# Minibinder changes against an Actinomadura WXG100 protein

The target was a WXG100 family type VII secretion target from Actinomadura, possibly a single domain of it.

Target sequence: MSELEVALKHLHKDADNWRNAAKVMEKAARDVAAMKDLASGFGYLGKKAECDTTYATLNQTLVNVGGQAGKVFQEIAHKLDTVGRAYEHAEEMNVADVKKIRQGWHI

Starting binder: NILAKFLSVLKGLKSAISDNYTEIKKKLAKVEEEEEEDEDEEEALKGLIKYFERILSILDDIIAVVEELADAQEEENEEEEEEEEEEEEG

Folding the sequences together gives this model.
Amino acid sequence: MSELEVALKHLHKDADNWRNAAKVMEKAARDVAAMKDLASGFGYLGKKAECDTTYATLNQTLVNVGGQAGKVFQEIAHKLDTVGRAYEHAEEMNVADVKKIRQGWHI
Amino acid sequence: NILAKFLSVLKGLKSAISDNYTEIKKKLAKVEEEEEEDEDEEEALKGLIKYFERILSILDDIIAVVEELADAQEEENEEEEEEEEEEEEG
């Protein structure tokens, strides 16, 4: 097994792990955002004690944390994919360089 | 270490939310103990309990995946150290 093949397997595994984590964070953000409609708890207490703004802020903060973390994790996964392509490109260029040298000697 | 810092923030947030959940449960117990029938307050408190229970469950899922990321990175670092040691023989 080549060192390049091992590195590519590690990069693919890393990218998949970060992508999976991004999906979990994005789902969490969507689930929290959907819970904003649990109005019976917030609306009634909010009317009595002006607590609706506090709980709405908490809900929005959690949505933002989940969404921003999901975006960052997706960007990390994309950067790892980009590094994987750079490794593949370098391998292809090395093979092509050898073939060009060999062809030059026989033409 | 960004993952360790994020995990620390998530666990701190879970702790703070758990404290609020406990306070809401204590308030519901007091409302249910009173002979005065404020069913609207009781319903609202039960709704908040369900809200916090769902939030804590979501936060647990988030913490679990961030812990898995941290474990995977530590395992990968150990593999890289072993490979570097073998290459020194070359």

All structures and binding outcomes here were computed, not measured.

## Round 1: F6Y

With F6Y applied, predicted binding was weaker than for the starting binder, the first parent. F6, in binder helix 1, lay against target M25, V65, A69 and F73. Tyrosine lost A69, suggesting that its hydroxyl fitted this nonpolar patch poorly. New contacts from binder I17 to target L58 and binder Q73 to target H106 did not compensate.

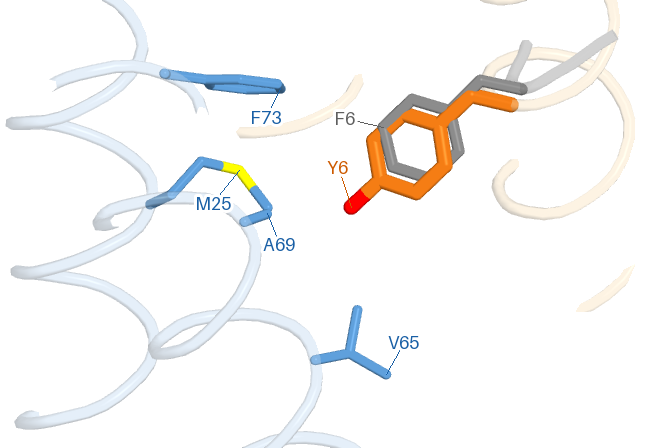
F6Y beside target M25, V65, A69 and F73, with the old side chain gray, the new one orange and target residues blue. Only one of the repeated predictions is pictured each time, with dashes for its possible hydrogen bonds; only those that persist from model to model count as bonds in the text.

## Round 2: E41L

The predicted binding outlook for E41L was negative. In binder helix 2, E41 only grazed target Y44 and K48, whereas leucine rested on target L45. Losing a negative charge near the lysine may have outweighed the added packing.

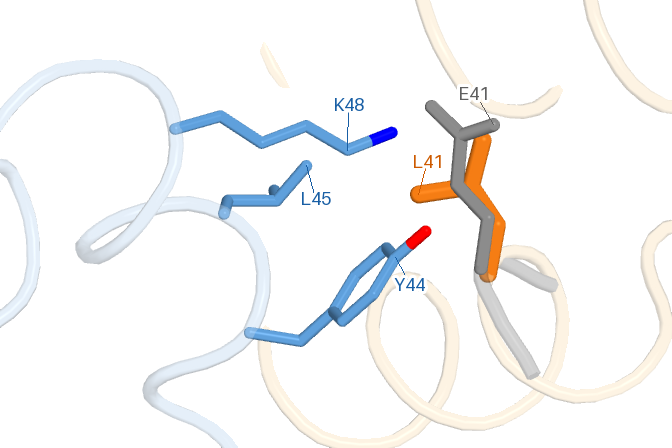
E41L beside target Y44, L45 and K48.

## Round 3: L13N, L48V, I62L

L13N, L48V and I62L were predicted to make the binder far less potent than the parent, and no reliable pose emerged. Binder L13 had contacted target L62, binder L48 had met target F42, L45 and Y55, and binder I62 had covered target M25 and A28. The polar asparagine or shorter valine could have weakened hydrophobic packing, but no change was tested alone.

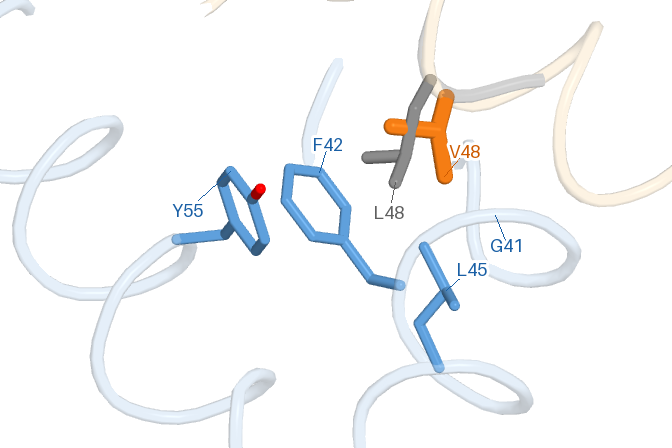
L48V, laid onto the parent's pose, beside target G41, F42, L45 and Y55.

## Round 4: G47H, V65M, E79T

With G47H, V65M and E79T applied, modelled binding fell sharply and the pose became uncertain. Along binder helix 2, G47 had skimmed target G41, V65 had sat against target A21 and V24, and E79 had lacked a steady partner. Crowding by histidine or methionine was a possible cause.

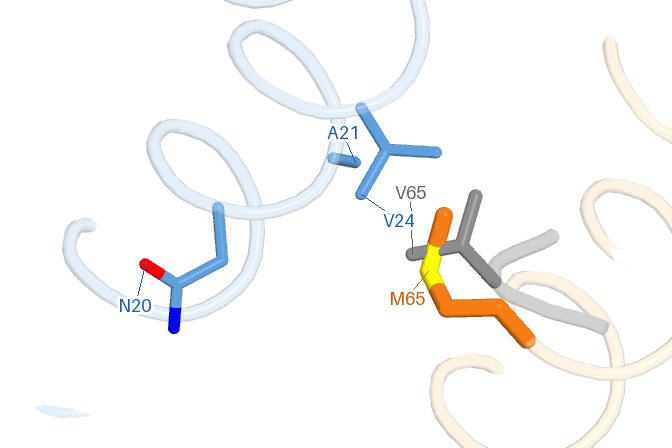
V65M beside target N20, A21 and V24.

## Round 5: I58N, E68S, E83G

For I58N, E68S and E83G, the computed outlook was strongly negative, with no dependable pose. Binder I58 had packed against target A28 and V32, while neither glutamate had held a steady contact. An amide on that nonpolar surface was a plausible cause, though serine and glycine could also have destabilized helix 2.

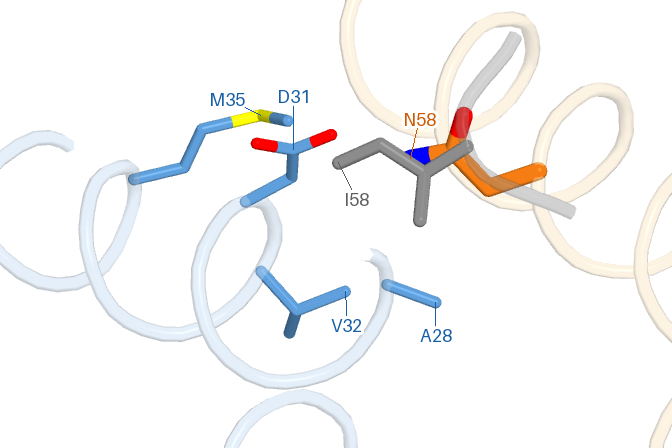
I58N beside target A28, D31, V32 and M35.

## Round 6: A16K, E76D, E89N

A16K, E76D and E89N were predicted to make the binder more potent, and this variant became the parent. Binder positions 16 and 89 had no consistent target contact before or after, and D76, like E76, lay near the similarly charged target D14. The contacts did not explain the gain.

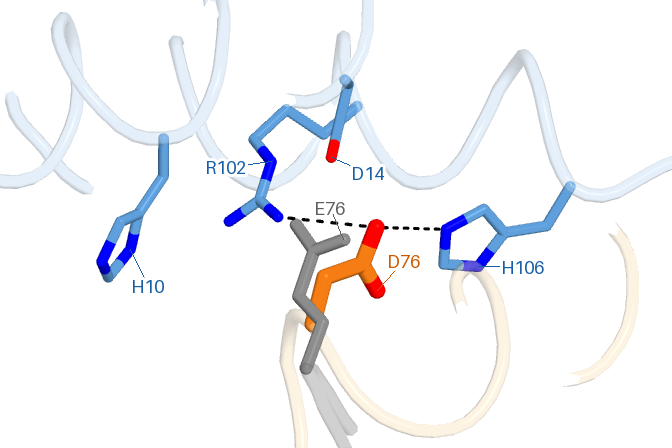
E76D beside target H10, D14, R102 and H106.

## Round 7: F6Y

With F6Y applied to the new parent, predicted binding was reduced. Tyrosine retained target M25, V65 and A69 and hydrogen-bonded to the backbone of V65, but lost target F73. In both backgrounds, the hydroxyl apparently kept the ring from covering the whole patch.

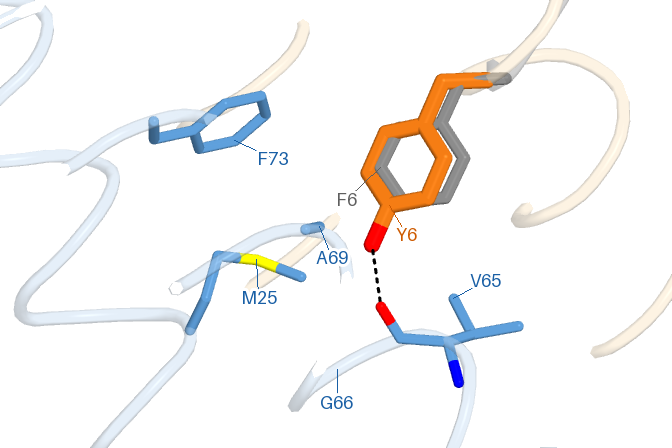
F6Y beside target M25, V65, G66, A69 and F73.

## Round 8: Q73W

The modelled outlook for Q73W was negative. Binder Q73, in helix 2, only brushed target W18. Tryptophan instead leaned on target W105, and binder E80 gained a salt bridge to target R102. These added contacts left the decline unexplained.

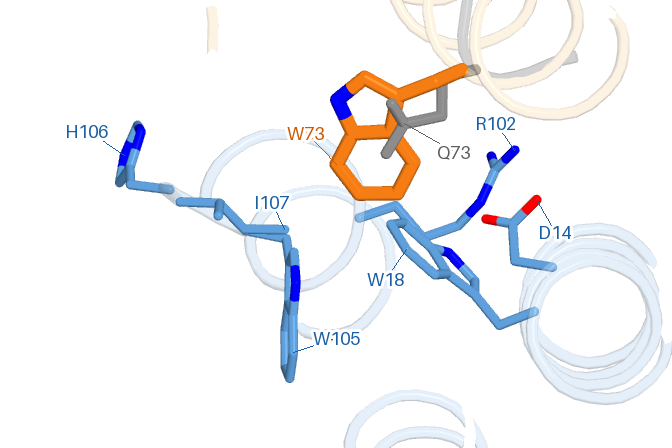
Q73W beside target D14, W18, R102 and W105.

## Round 9: L69F

L69F was predicted to leave the binder much less potent, and no convincing pose was found. Leucine, in helix 2, had fitted against target N17, W18 and F73. This single change preserved hydrophobicity, so the rigid, larger ring was probably the wrong shape for the site.

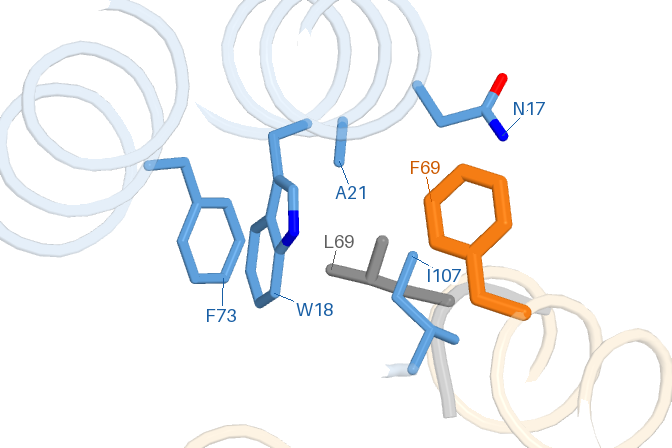
L69F beside target N17, W18, A21 and F73.

## Round 10: D40L

With D40L applied, predicted binding was roughly maintained, and the parent was kept. D40, at the start of binder helix 2, had no steady contact in the parent, and leucine scarcely reached target L45. Binder E80 gained a salt bridge to target R102, while binder Y51 lost target F42. Position 40 seemed too peripheral for hydrophobicity to help.

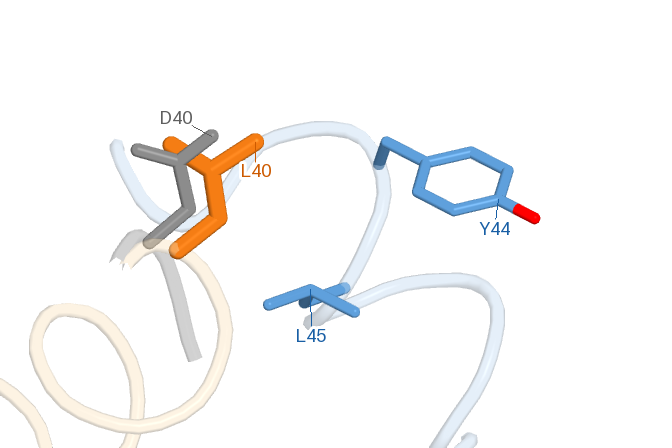
D40L beside target Y44 and L45.

## Round 11: F6L, L13F, R54K

The computed outlook for F6L, L13F and R54K was strongly negative. Binder L6 kept only target F73, giving up M25, V65 and A69. Binder F13 extended from target L62 to L58 and T61, and binder K54 met target M35 as arginine had. Lost packing at position 6 was the likeliest cause, although it was not isolated.

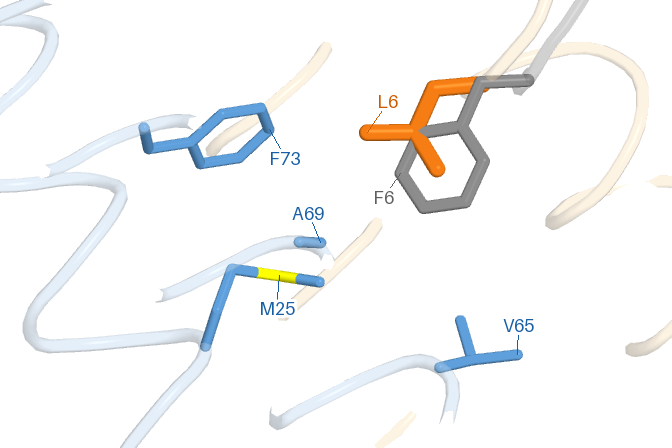
F6L beside target M25, V65, A69 and F73.

## Round 12: Y51D, D76R, N77Y

Y51D, D76R and N77Y were predicted to lower potency greatly, leaving no trustworthy pose. Binder Y51 had packed against target M35, A39 and F42 and hydrogen-bonded to target N59. Binder D76 had lain near target D14, and N77 had lacked a steady partner. Replacing a well-packed ring with a small charged group may have masked any relief of repulsion at position 76.

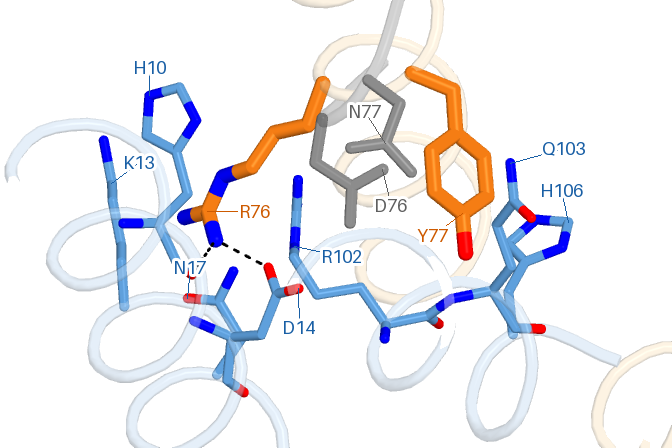
D76R and N77Y beside target H10, D14, R102 and H106.

## Round 13: N1R, I17W, G47F

With N1R, I17W and G47F applied, modelled binding was reduced. Binder position 1 remained unengaged. W17 added target N59 and L62 to isoleucine's contact with L58, and F47 pressed on target F42, which glycine had only grazed. Elsewhere, binder L59 gained target L62 and binder I58 lost target D31. The bulky rings may have shifted the helices unfavorably.

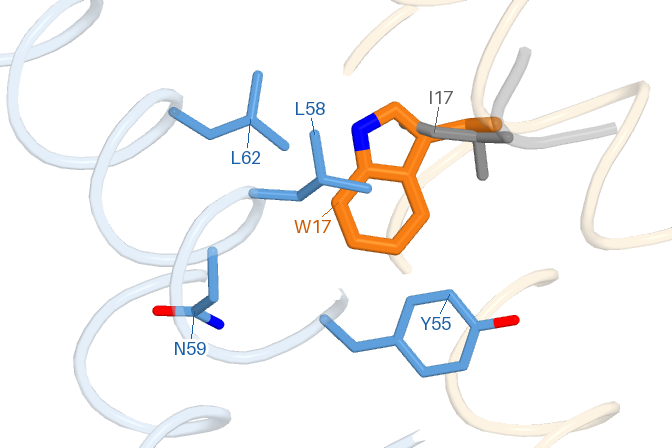
I17W beside target Y55, L58, N59 and L62.

## Round 14: I62M

The predicted outlook for I62M was positive, and the change was carried forward. In binder helix 2, methionine contacted target M25 and A28, just as isoleucine had. The partners alone did not explain the gain, but a flexible, unbranched side chain may have fitted them more closely.

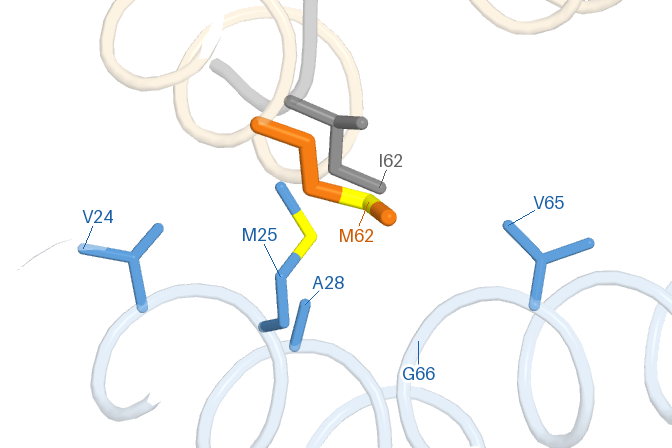
I62M beside target V24, M25, A28 and V65.

## Round 15: F52Y, I55L, D76I

F52Y, I55L and D76I were predicted to make the binder more potent, and all were carried forward. In helix 2, Y52 kept target Y55 and added L58, while L55 kept target V32 and M35 and exchanged L62 for Y55. I76 replaced the repulsion from target D14 with packing against H10 and R102.

Binder L13 also gained contacts with target T61 and L62, and binder N20 with target L58, although binder Y51 lost its hydrogen bond to target N59. Better packing and relieved repulsion could both have contributed.

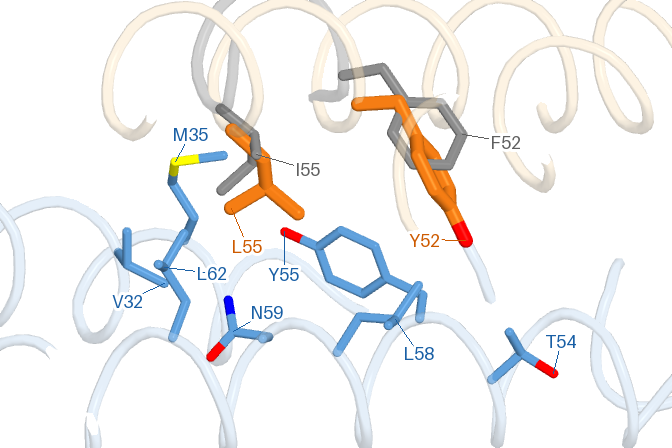
I55L and F52Y beside target V32, M35, Y55, L58 and L62.

## Round 16: Y52F, L55I, I76E

With Y52F, L55I and I76E applied, predicted binding was reduced, and the parent was kept. These changes restored the starting residues. Binder F52 lost target L58, I55 returned from target Y55 to L62, and E76 left target H10 and R102 to face D14 again.

Binder L13 and M62 lost target L62, and binder N20 lost target L58. A salt bridge from binder D38 to target K48 and the recovered bond from binder Y51 to target N59 did not compensate. This supported the previous round's changes as a group without separating them.

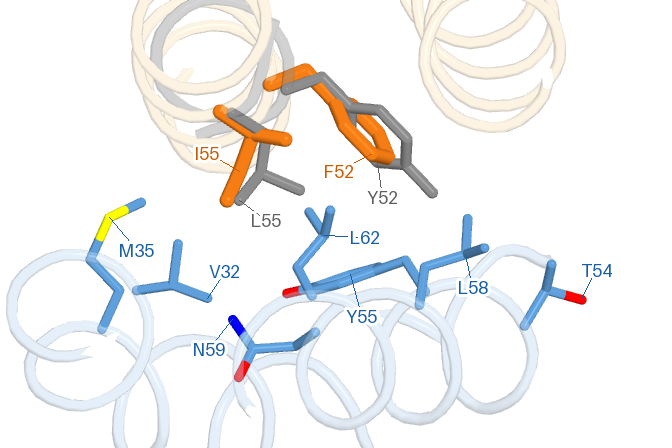
L55I and Y52F beside target V32, M35, Y55, L58 and L62.

## Overall best design

The round 15 design was the best, with a confidently modelled interface and far stronger predicted binding than the start. It carried A16K, F52Y, I55L, I62M, E76I and E89N.

Final binder: NILAKFLSVLKGLKSKISDNYTEIKKKLAKVEEEEEEDEDEEEALKGLIKYYERLLSILDDMIAVVEELADAQEEINEEEEEEEEEEENG

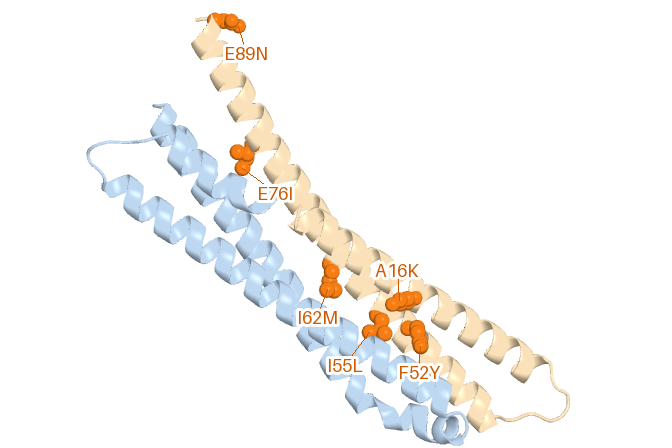
The final complex, with the target pale blue, the binder pale orange and side chains differing from the start as orange spheres.

## What the predictions favored

The predictions favored a long, closely fitted hydrophobic face. Single changes supported phenylalanine at binder position 6 against target M25, V65, A69 and F73, methionine at 62 against target M25 and A28, and leucine at 69 against target N17 and W18.

Other preferences rested on contacts and combined changes. Binder L48, Y51 and Y52 supplied large side chains around target F42, Y55 and L58, while binder L13, L55, I58 and V65 provided aliphatic packing along the target's helices. Position 76 appeared to suit a nonpolar residue better than an acid near target D14. At the edges, binder E41, R54, E80 and E84 formed salt bridges with target K48, D31, R102 and K99, respectively.

The predictions disfavored tyrosine at binder position 6, leucine at 41, phenylalanine at 69 and tryptophan at 73. Combinations that put small polar residues at 13, 51 or 58, or bulky rings at 17 and 47, also fared worse. Shape and charge appeared to matter more than added contacts.